The target was the lysozyme inhibitor LprI-like N-terminal domain-containing protein from bacteria.

Target sequence: MKKYILFTLALASTASFADEINCDTAYSTIEINQCAAMELDAAKAEMQTYLAKSYEHNSYDPQLINAIKVAQNDWQQYLTSHCDSVYTQWRDGTIRGVMAISCKTRLTKLRTYEIWDNFLTYVDSTPAVLPEPKF

Starting minibinder sequence: MLSEEEKERLREQVEEALEAIREVAEEKGVEVDEEAIEQIREGLQEMIDNGPSPRPGDVLHPKVKSGMRVLAPLPLDDDDPLFVLYRIAKKIN

Co-folded model of the target and the binder:
């Protein structure tokens, strides 16, 4: 019983080690792939922040919120199938994973910008609800 | 902004990676597509001299991407020189 508790603590230590990769100096194939995945996760988290704010900001208009949700679901399907086609295009190379991840990151950043531009800005000089996303 | 010293260092790294591709091709007895090599060189040189790609979120200049796609089927191992070229492009952005 007590021996298994020590074993689980060791597994937690390995997860902490993975978080210490310095992406400014990433060199190996493994490091580059890991950094690309982390960048995609960050882009997805930012998109979710802007998406959630768009629902909150437009809460008075349930028809608009539903339309945004429908478009987001269609966009997710497009993201997957399109970047699968990029993976397929590169299938003979070891870099295929990085190319597919980069495809998803680019499209996710563009989607965040579209959400911001359409649903979190004003037609006049009123400051936007959230900062303009950077690509 | 890249200094002139950093630009020259990146140019050297590009040539080293392109030569590594040729060395793998020679070792495996496979011809390398020299037009693809030149496309990659030209695209990376453009990025080094003139800054990041104009496309939002795009890491690779179109010439670099096109040339790398031609070279991707080469029997490269865990130390794939195409990853080095990708890293150089990423550093510029």
């Amino acid at each position: 019983m007590k021996k298994y508790i020590l074993f689980t603590l060791a597994l937690a230590s390995t997860a902490s080690f993975a978080d210490e990769i310095n992406c400014d100096t990433a060199y190996s194939t493994i490091e580059i792939n890991q950094c690309a995945a982390m960048e995609l996760d960050a882009a997805k988290a930012e998109m979710q922040t802007y998406l959630a704010k768009s629902y909150e900001h437009n809460s008075y208009d349930p028809q608009l919120i539903n339309a945004i949700k429908v478009a987001q679901n269609d966009w997710q399907q497009y993201l997957t199938s399109h970047c699968d086609s990029v993976y397929t295009q590169w299938r003979d190379g070891t870099i295929r994973g990085v190319m597919a991840i980069s495809c998803k990151t680019r499209l996710t950043k563009l989607r965040t910008y579209e959400i911001w531009d359409n649903f979190l800005t004003y037609v006049d000089s009123t400051p936007a609800v959230l900062p303009e996303p950077k690509f | 902004m890249l200094s002139e010293e950093e630009k020259e260092r990146l140019r050297e790294q590009v040539e080293e990676a392109l030569e590594a591709i040729r060395e793998v091709a020679e070792e495996k007895g496979v011809e390398v597509d020299e037009e693809a090599i030149e496309q990659i060189r030209e695209g990376l040189q453009e990025m080094i001299d003139n800054g990041p790609s104009p496309r939002p979120g795009d890491v690779l200049h179109p010439k670099v991407k096109s040339g790398m796609r031609v070279l991707a089927p080469l029997p490269l191992d865990d130390d794939d020189p195409l990853f080095v070229l990708y890293r150089i492009a990423k550093k510029i952005n």

All structures and binding outcomes described here were computed, and none was measured.

## Step 1: positions 83 and 86

What the binder substitutions F to N at position 83 and Y to W at position 86 did was boost predicted binding, and the variant became the parent. In helix 4, F83 had lain across a partly polar target patch that included T29, I32, N33 and T94. N83 kept the I32 contact and hydrogen-bonded to both threonines, suggesting that an amide suited their hydroxyls. Binder W86 retained the tyrosine's contacts with target I32 and V98, and its larger ring also reached A36. Either change could have supplied the gain.

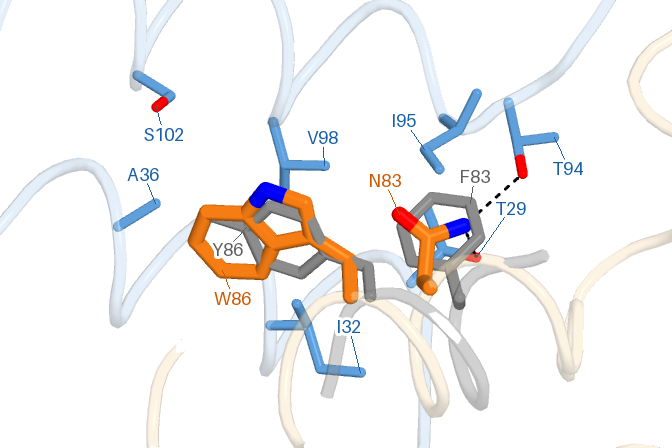
F to N at position 83 and Y to W at position 86, with old side chains gray, new ones orange, and target residues including T29, I32, A36 and T94 blue. The close-ups each come from a single predicted structure, whose polar contacts are dashed; some don't hold up in repeat predictions, and the text doesn't count them.

## Step 2: positions 58, 69, 76 and 78

With D to E at position 58, R to F at position 69, L to E at position 76 and D to G at position 78, predicted binding appeared greatly diminished. In the parent, R69 of helix 3 rested against target Q89 and W90, and the backbone of loop residue D78 bonded to target T29. Glycine may have loosened that loop, but the variant could not be placed reliably, leaving the cause unresolved.

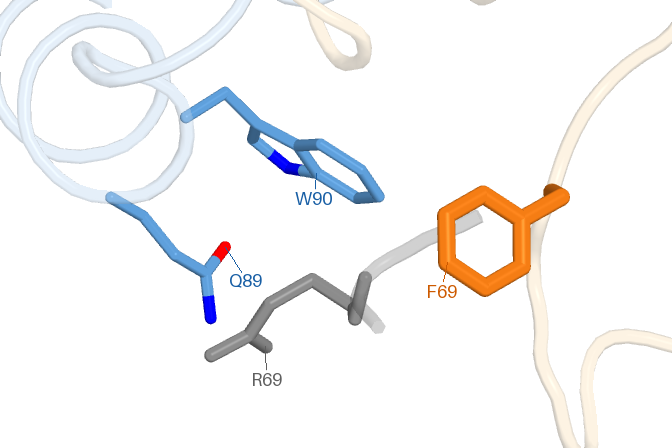
R to F at position 69, laid onto the parent's pose beside target Q89 and W90.

## Step 3: positions 59, 73, 82 and 87

Per the model, V to A at position 59, P to K at position 73, L to F at position 82 and R to Y at position 87 probably impaired recognition severely. The parent's P73 had touched target D92, while its R87 bonded to the backbone of target D24 and A26. Those interactions may have been disrupted, although no dependable complex emerged to show it.

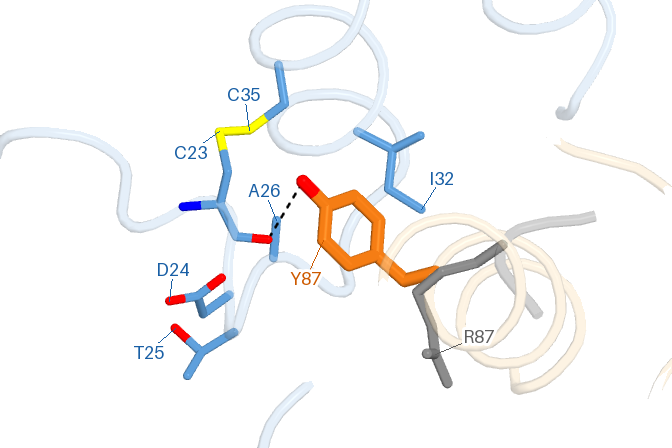
R to Y at position 87, near target C23, D24, T25 and A26.

## Step 4: positions 82 and 83

The effect of L to M at position 82 and N to S at position 83 was to reduce predicted binding. Binder M82 made fuller contact with target I95 than leucine had. S83 kept the hydrogen bond to target T29 but lost T94 and I32, and binder W86 slipped from target A36. Serine was perhaps too short to combine bonding and packing as asparagine did.

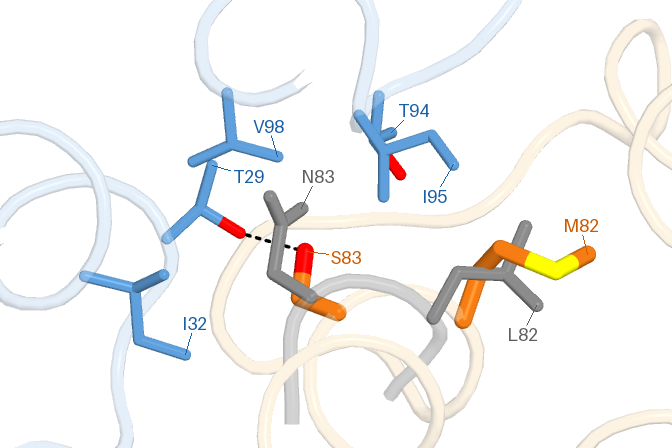
N to S at position 83 and L to M at position 82, with target T29, I32, T94 and I95.

## Step 5: positions 79 and 82

In the presence of D to E at position 79 and L to F at position 82, modelled binding appeared essentially unaffected, and the parent was retained. Binder residue 79 lost its contact with target Y27, while F82 settled against target I95. Binder N83 exchanged its bond to target T94 for one to the Y27 backbone. Gains and losses may have cancelled.

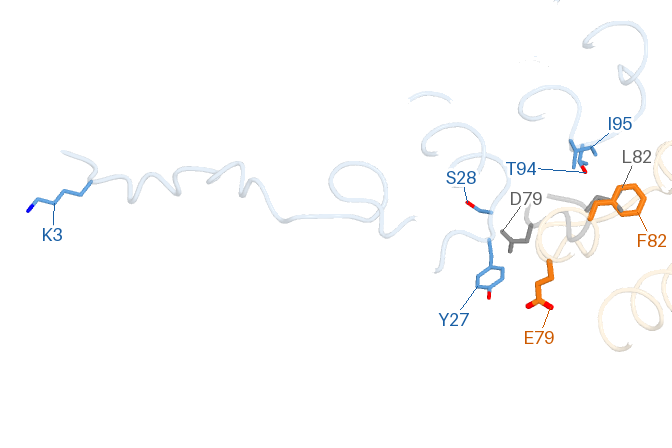
D to E at position 79 and L to F at position 82, with target Y27, S28, T94 and I95.

## Step 6: positions 69, 79, 87 and 90

According to the model, R to S at position 69, D to W at position 79, R to I at position 87 and K to R at position 90 probably weakened recognition greatly. The binder shifted, and its shorter S69 no longer reached target Q89. Binder I87 touched target A26 and I32 but could not reproduce arginine's hydrogen bonds. R90 preserved the binder's salt bridge to target E39, so the damage plausibly arose elsewhere.

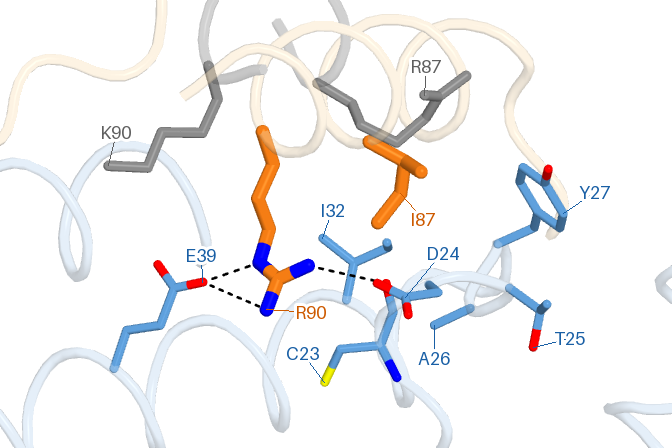
R to I at position 87 and K to R at position 90, with target D24, A26, I32 and E39.

## Step 7: positions 57, 68, 69 and 72

What G to R at position 57, M to W at position 68, R to P at position 69 and A to L at position 72 did was sharply reduce predicted binding. The parent's M68, R69 and A72 had all contacted target W90. Larger side chains could have crowded that ring, and proline could have distorted helix 3, but no reliable pose was available to test either idea.

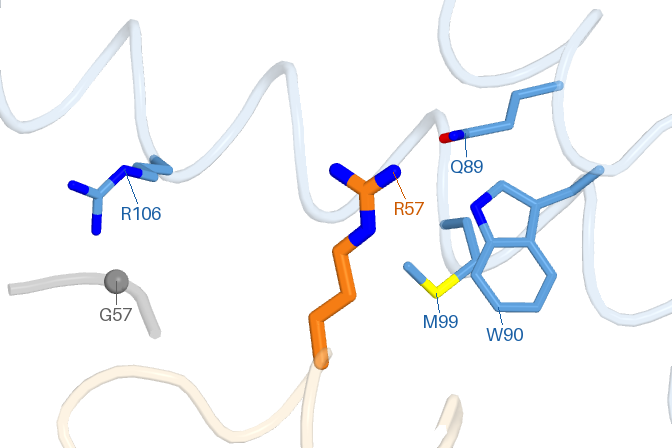
G to R at position 57, laid onto the parent's pose, with target Q89, W90, M99 and R106.

## Step 8: positions 58 and 68

With D to F at position 58 and M to I at position 68, computed binding appeared much diminished. Binder F58 only grazed target S102 and R106, while I68 kept target I95 but lost W90. The pose moved, and binder L60 parted from target M99. A branched isoleucine may have lacked methionine's reach, though removing the negative charge near target R106 could also have mattered.

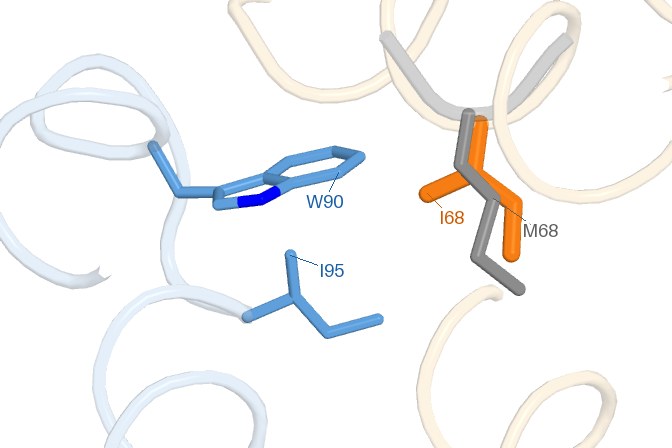
M to I at position 68, beside target W90 and I95.

## Step 9: positions 45, 47, 83 and 86

Per the model, Q to E at position 45, M to Q at position 47, N to F at position 83 and W to Y at position 86 probably impaired recognition severely. The two helix 2 positions had no stable target contact before or after. The other substitutions restored the starting residues, removing the hydrogen bonds from position 83 to target T29 and T94 and the contact with target A36. This agreed with step 1, although an effect of helix 2 on folding was not excluded.

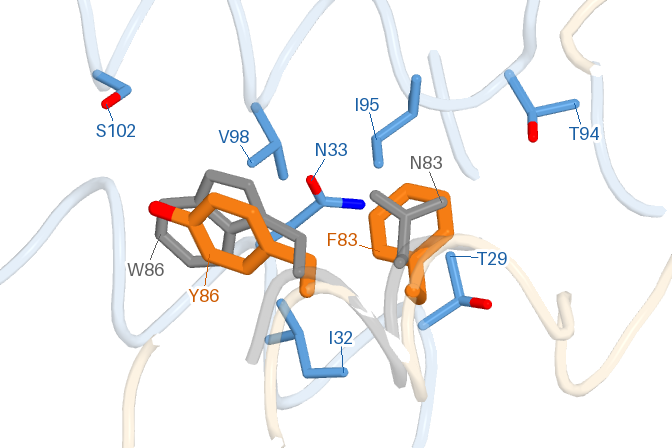
N to F at position 83 and W to Y at position 86, with target T29, I32, T94 and V98.

## Step 10: positions 87 and 91

Together, R to F at position 87 and K to R at position 91 boosted predicted binding, and both were carried forward. Binder F87 gave up arginine's bonds to the target backbone for nonpolar contact with target C23, I32 and C35. One helical turn along, R91 bonded to the backbone of target D24, whereas lysine had made no lasting contact. The pair may have added packing while preserving a polar anchor.

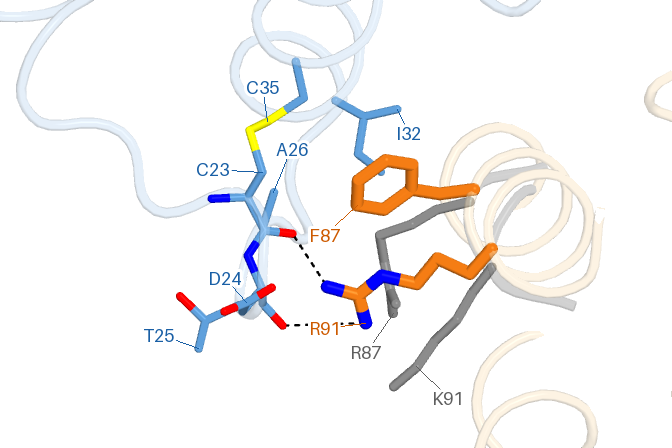
R to F at position 87 and K to R at position 91, with target C23, D24, I32 and C35.

## Step 11: positions 56, 65, 69 and 83

In the presence of P to K at position 56, K to H at position 65, R to K at position 69 and N to L at position 83, predicted binding appeared greatly diminished. The first three positions kept their target partners. Binder L83 lay against target T29, I32 and V98, but its side chain could not hydrogen-bond, again suggesting a preference for polarity there. Binder D58 also approached target E39, a potentially repulsive pairing.

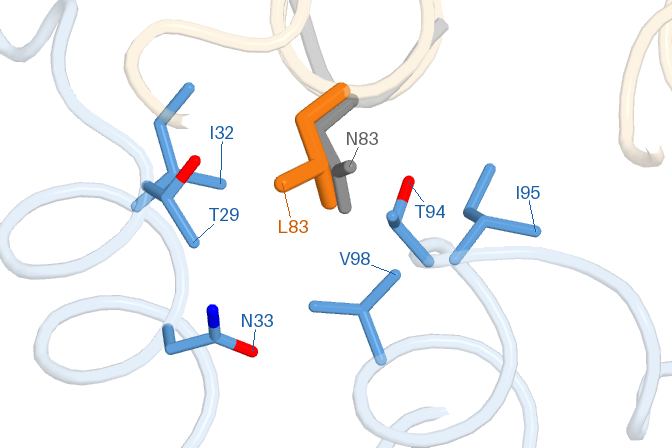
N to L at position 83, among target T29, I32, T94 and V98.

## Step 12: positions 72, 73, 80 and 86

The model indicated that A to H at position 72, P to E at position 73, D to G at position 80 and W to F at position 86 probably caused a large loss of recognition. In a shifted pose, binder E73 brought a negative charge near target D92, and G80 lost the bonds to target T29 and T94. The smaller F86 kept target I32 and V98 but relinquished A36, I95 and S102. Any of these could have contributed.

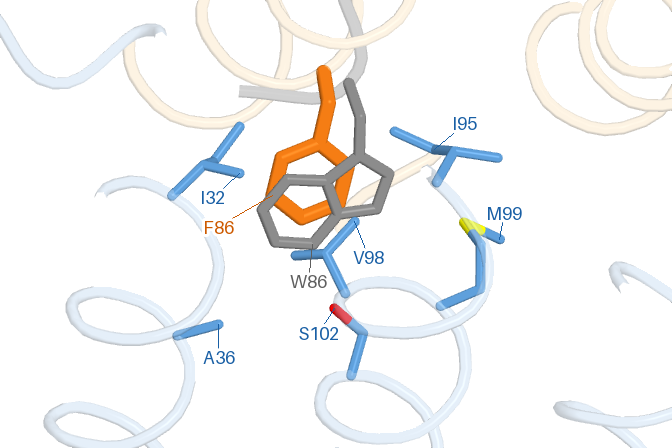
W to F at position 86, with target I32, A36, I95, V98 and S102.

## Step 13: positions 76 and 87

What L to W at position 76 and F to N at position 87 did was reduce predicted binding. Binder W76, like the leucine before it, found no stable partner. N87 bonded to the backbone of target A26 and still touched I32, but lost C23 and C35. In this setting, new polar contacts apparently did not repay the lost packing.

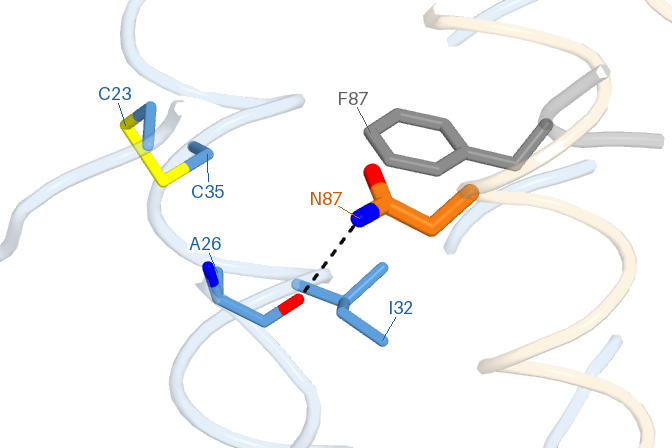
F to N at position 87, near target C23, A26, I32 and C35.

## Step 14: positions 55, 75, 76 and 87

With R to V at position 55, P to F at position 75, L to W at position 76 and F to N at position 87, predicted binding appeared enhanced, and this variant became the parent. Binder F75 formed a backbone-to-backbone hydrogen bond with target T94, W76 now lay against target D92 and G93, and D78 gained contacts with target S28 and T29. Binder N87 bonded to the backbone of target D24, while N83 lost its bond to target T94.

Only the substitutions at positions 55 and 75 distinguished this variant from that of step 13. Since binder V55 merely brushed target R106, the likelier explanation was that replacing proline, which restricts the backbone and lacks an amide hydrogen, let the loop engage the target.

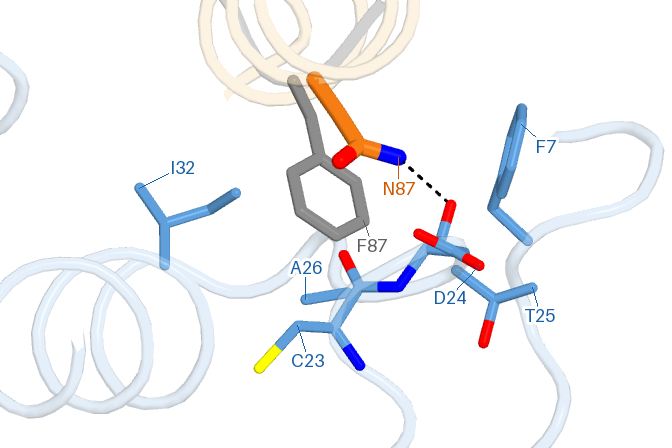
F to N at position 87, with the earlier binder laid onto the new pose, near target C23, D24, A26 and I32.

## Step 15: positions 46 and 59

Per the model, E to D at position 46 and V to P at position 59 probably left recognition intact, and neither was adopted. Binder position 46 stayed out of stable contact, and loop residue 59 only skimmed target S102 in either form, consistent with peripheral roles.

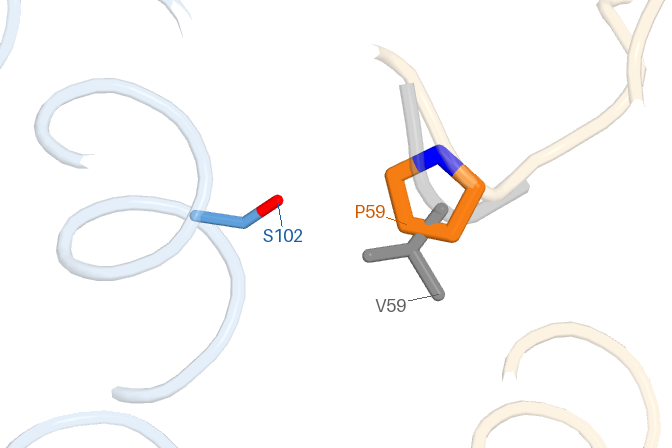
V to P at position 59, beside target S102.

## Step 16: positions 59 and 66

The effect of V to P at position 59 and S to A at position 66 was to lower predicted binding. Binder P59 again skimmed target S102, and position 66 in helix 3 had no stable partner, although binder W86 lost contact with target M99. Comparison with step 15 cast suspicion on the alanine, but the contacts did not explain how it might act.

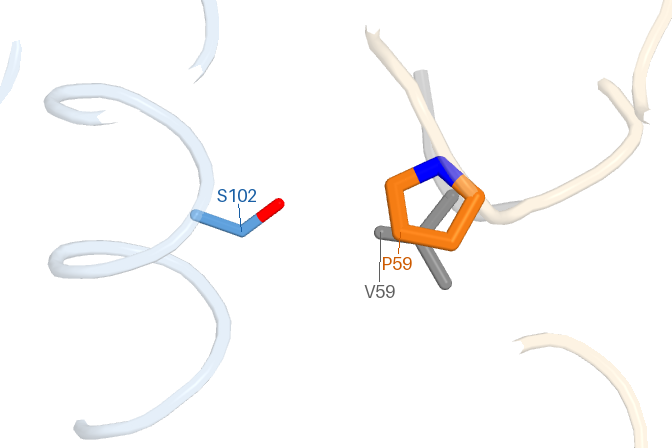
V to P at position 59, with target S102.

## Step 17: positions 56 and 78

In the presence of P to S at position 56 and D to H at position 78, modelled binding appeared greatly diminished. Binder S56 kept its backbone bond to target R106 but lost F135. Binder D78 had nestled against target S28, T29 and I30 and bonded to the backbone of the latter two, whereas H78 made only glancing contact. Aspartate suits the exposed amides at the start of a helix, as here in the target, so its removal was plausibly the larger cost.

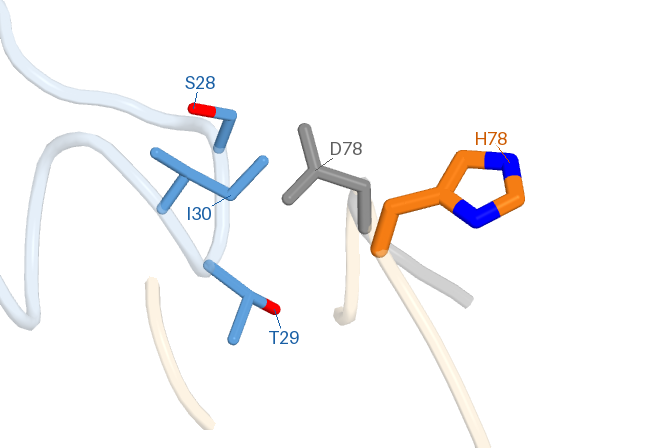
D to H at position 78, beside target S28, T29 and I30.

## Resulting design and target preferences

The best design was that of step 14, predicted to bind far better than the starting sequence. It carried V55, F75, W76, N83, W86, N87 and R91.

Final sequence: MLSEEEKERLREQVEEALEAIREVAEEKGVEVDEEAIEQIREGLQEMIDNGPSPVPGDVLHPKVKSGMRVLAPLFWDDDDPLNVLWNIAKRIN

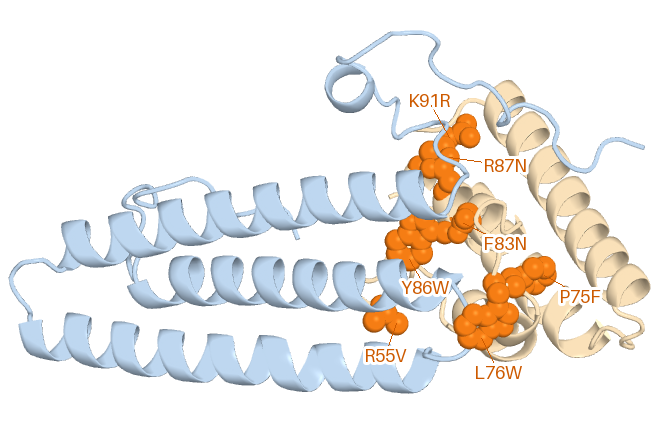
The final complex, with the target pale blue, the binder pale orange, and side chains differing from the start as orange spheres.

Because substitutions were always made in groups, preferences at single positions remained inferences. In binder helix 4, the predictions favored asparagine at position 83, bonding to target T29 and the Y27 backbone, and a large aromatic at position 86, covering target I32, V98, M99 and S102. A positive charge at position 90 paired with target E39. Position 87 depended on context, with phenylalanine and asparagine each appearing in an improved design.

In the binder's loops, the predictions favored a backbone at position 75 able to bond to target T94, tryptophan at position 76 once that bond was present, and aspartates at positions 78 and 80 facing target T29 and T94, respectively. They also favored retaining binder K65, M68, R69 and A72 around target W90, with P56 against target F135 and L60 against target M99. They disfavored designs with hydrophobic or very short side chains at position 83, replacement of either loop aspartate, an acidic residue beside target D92, or added bulk or proline in the helix facing target W90.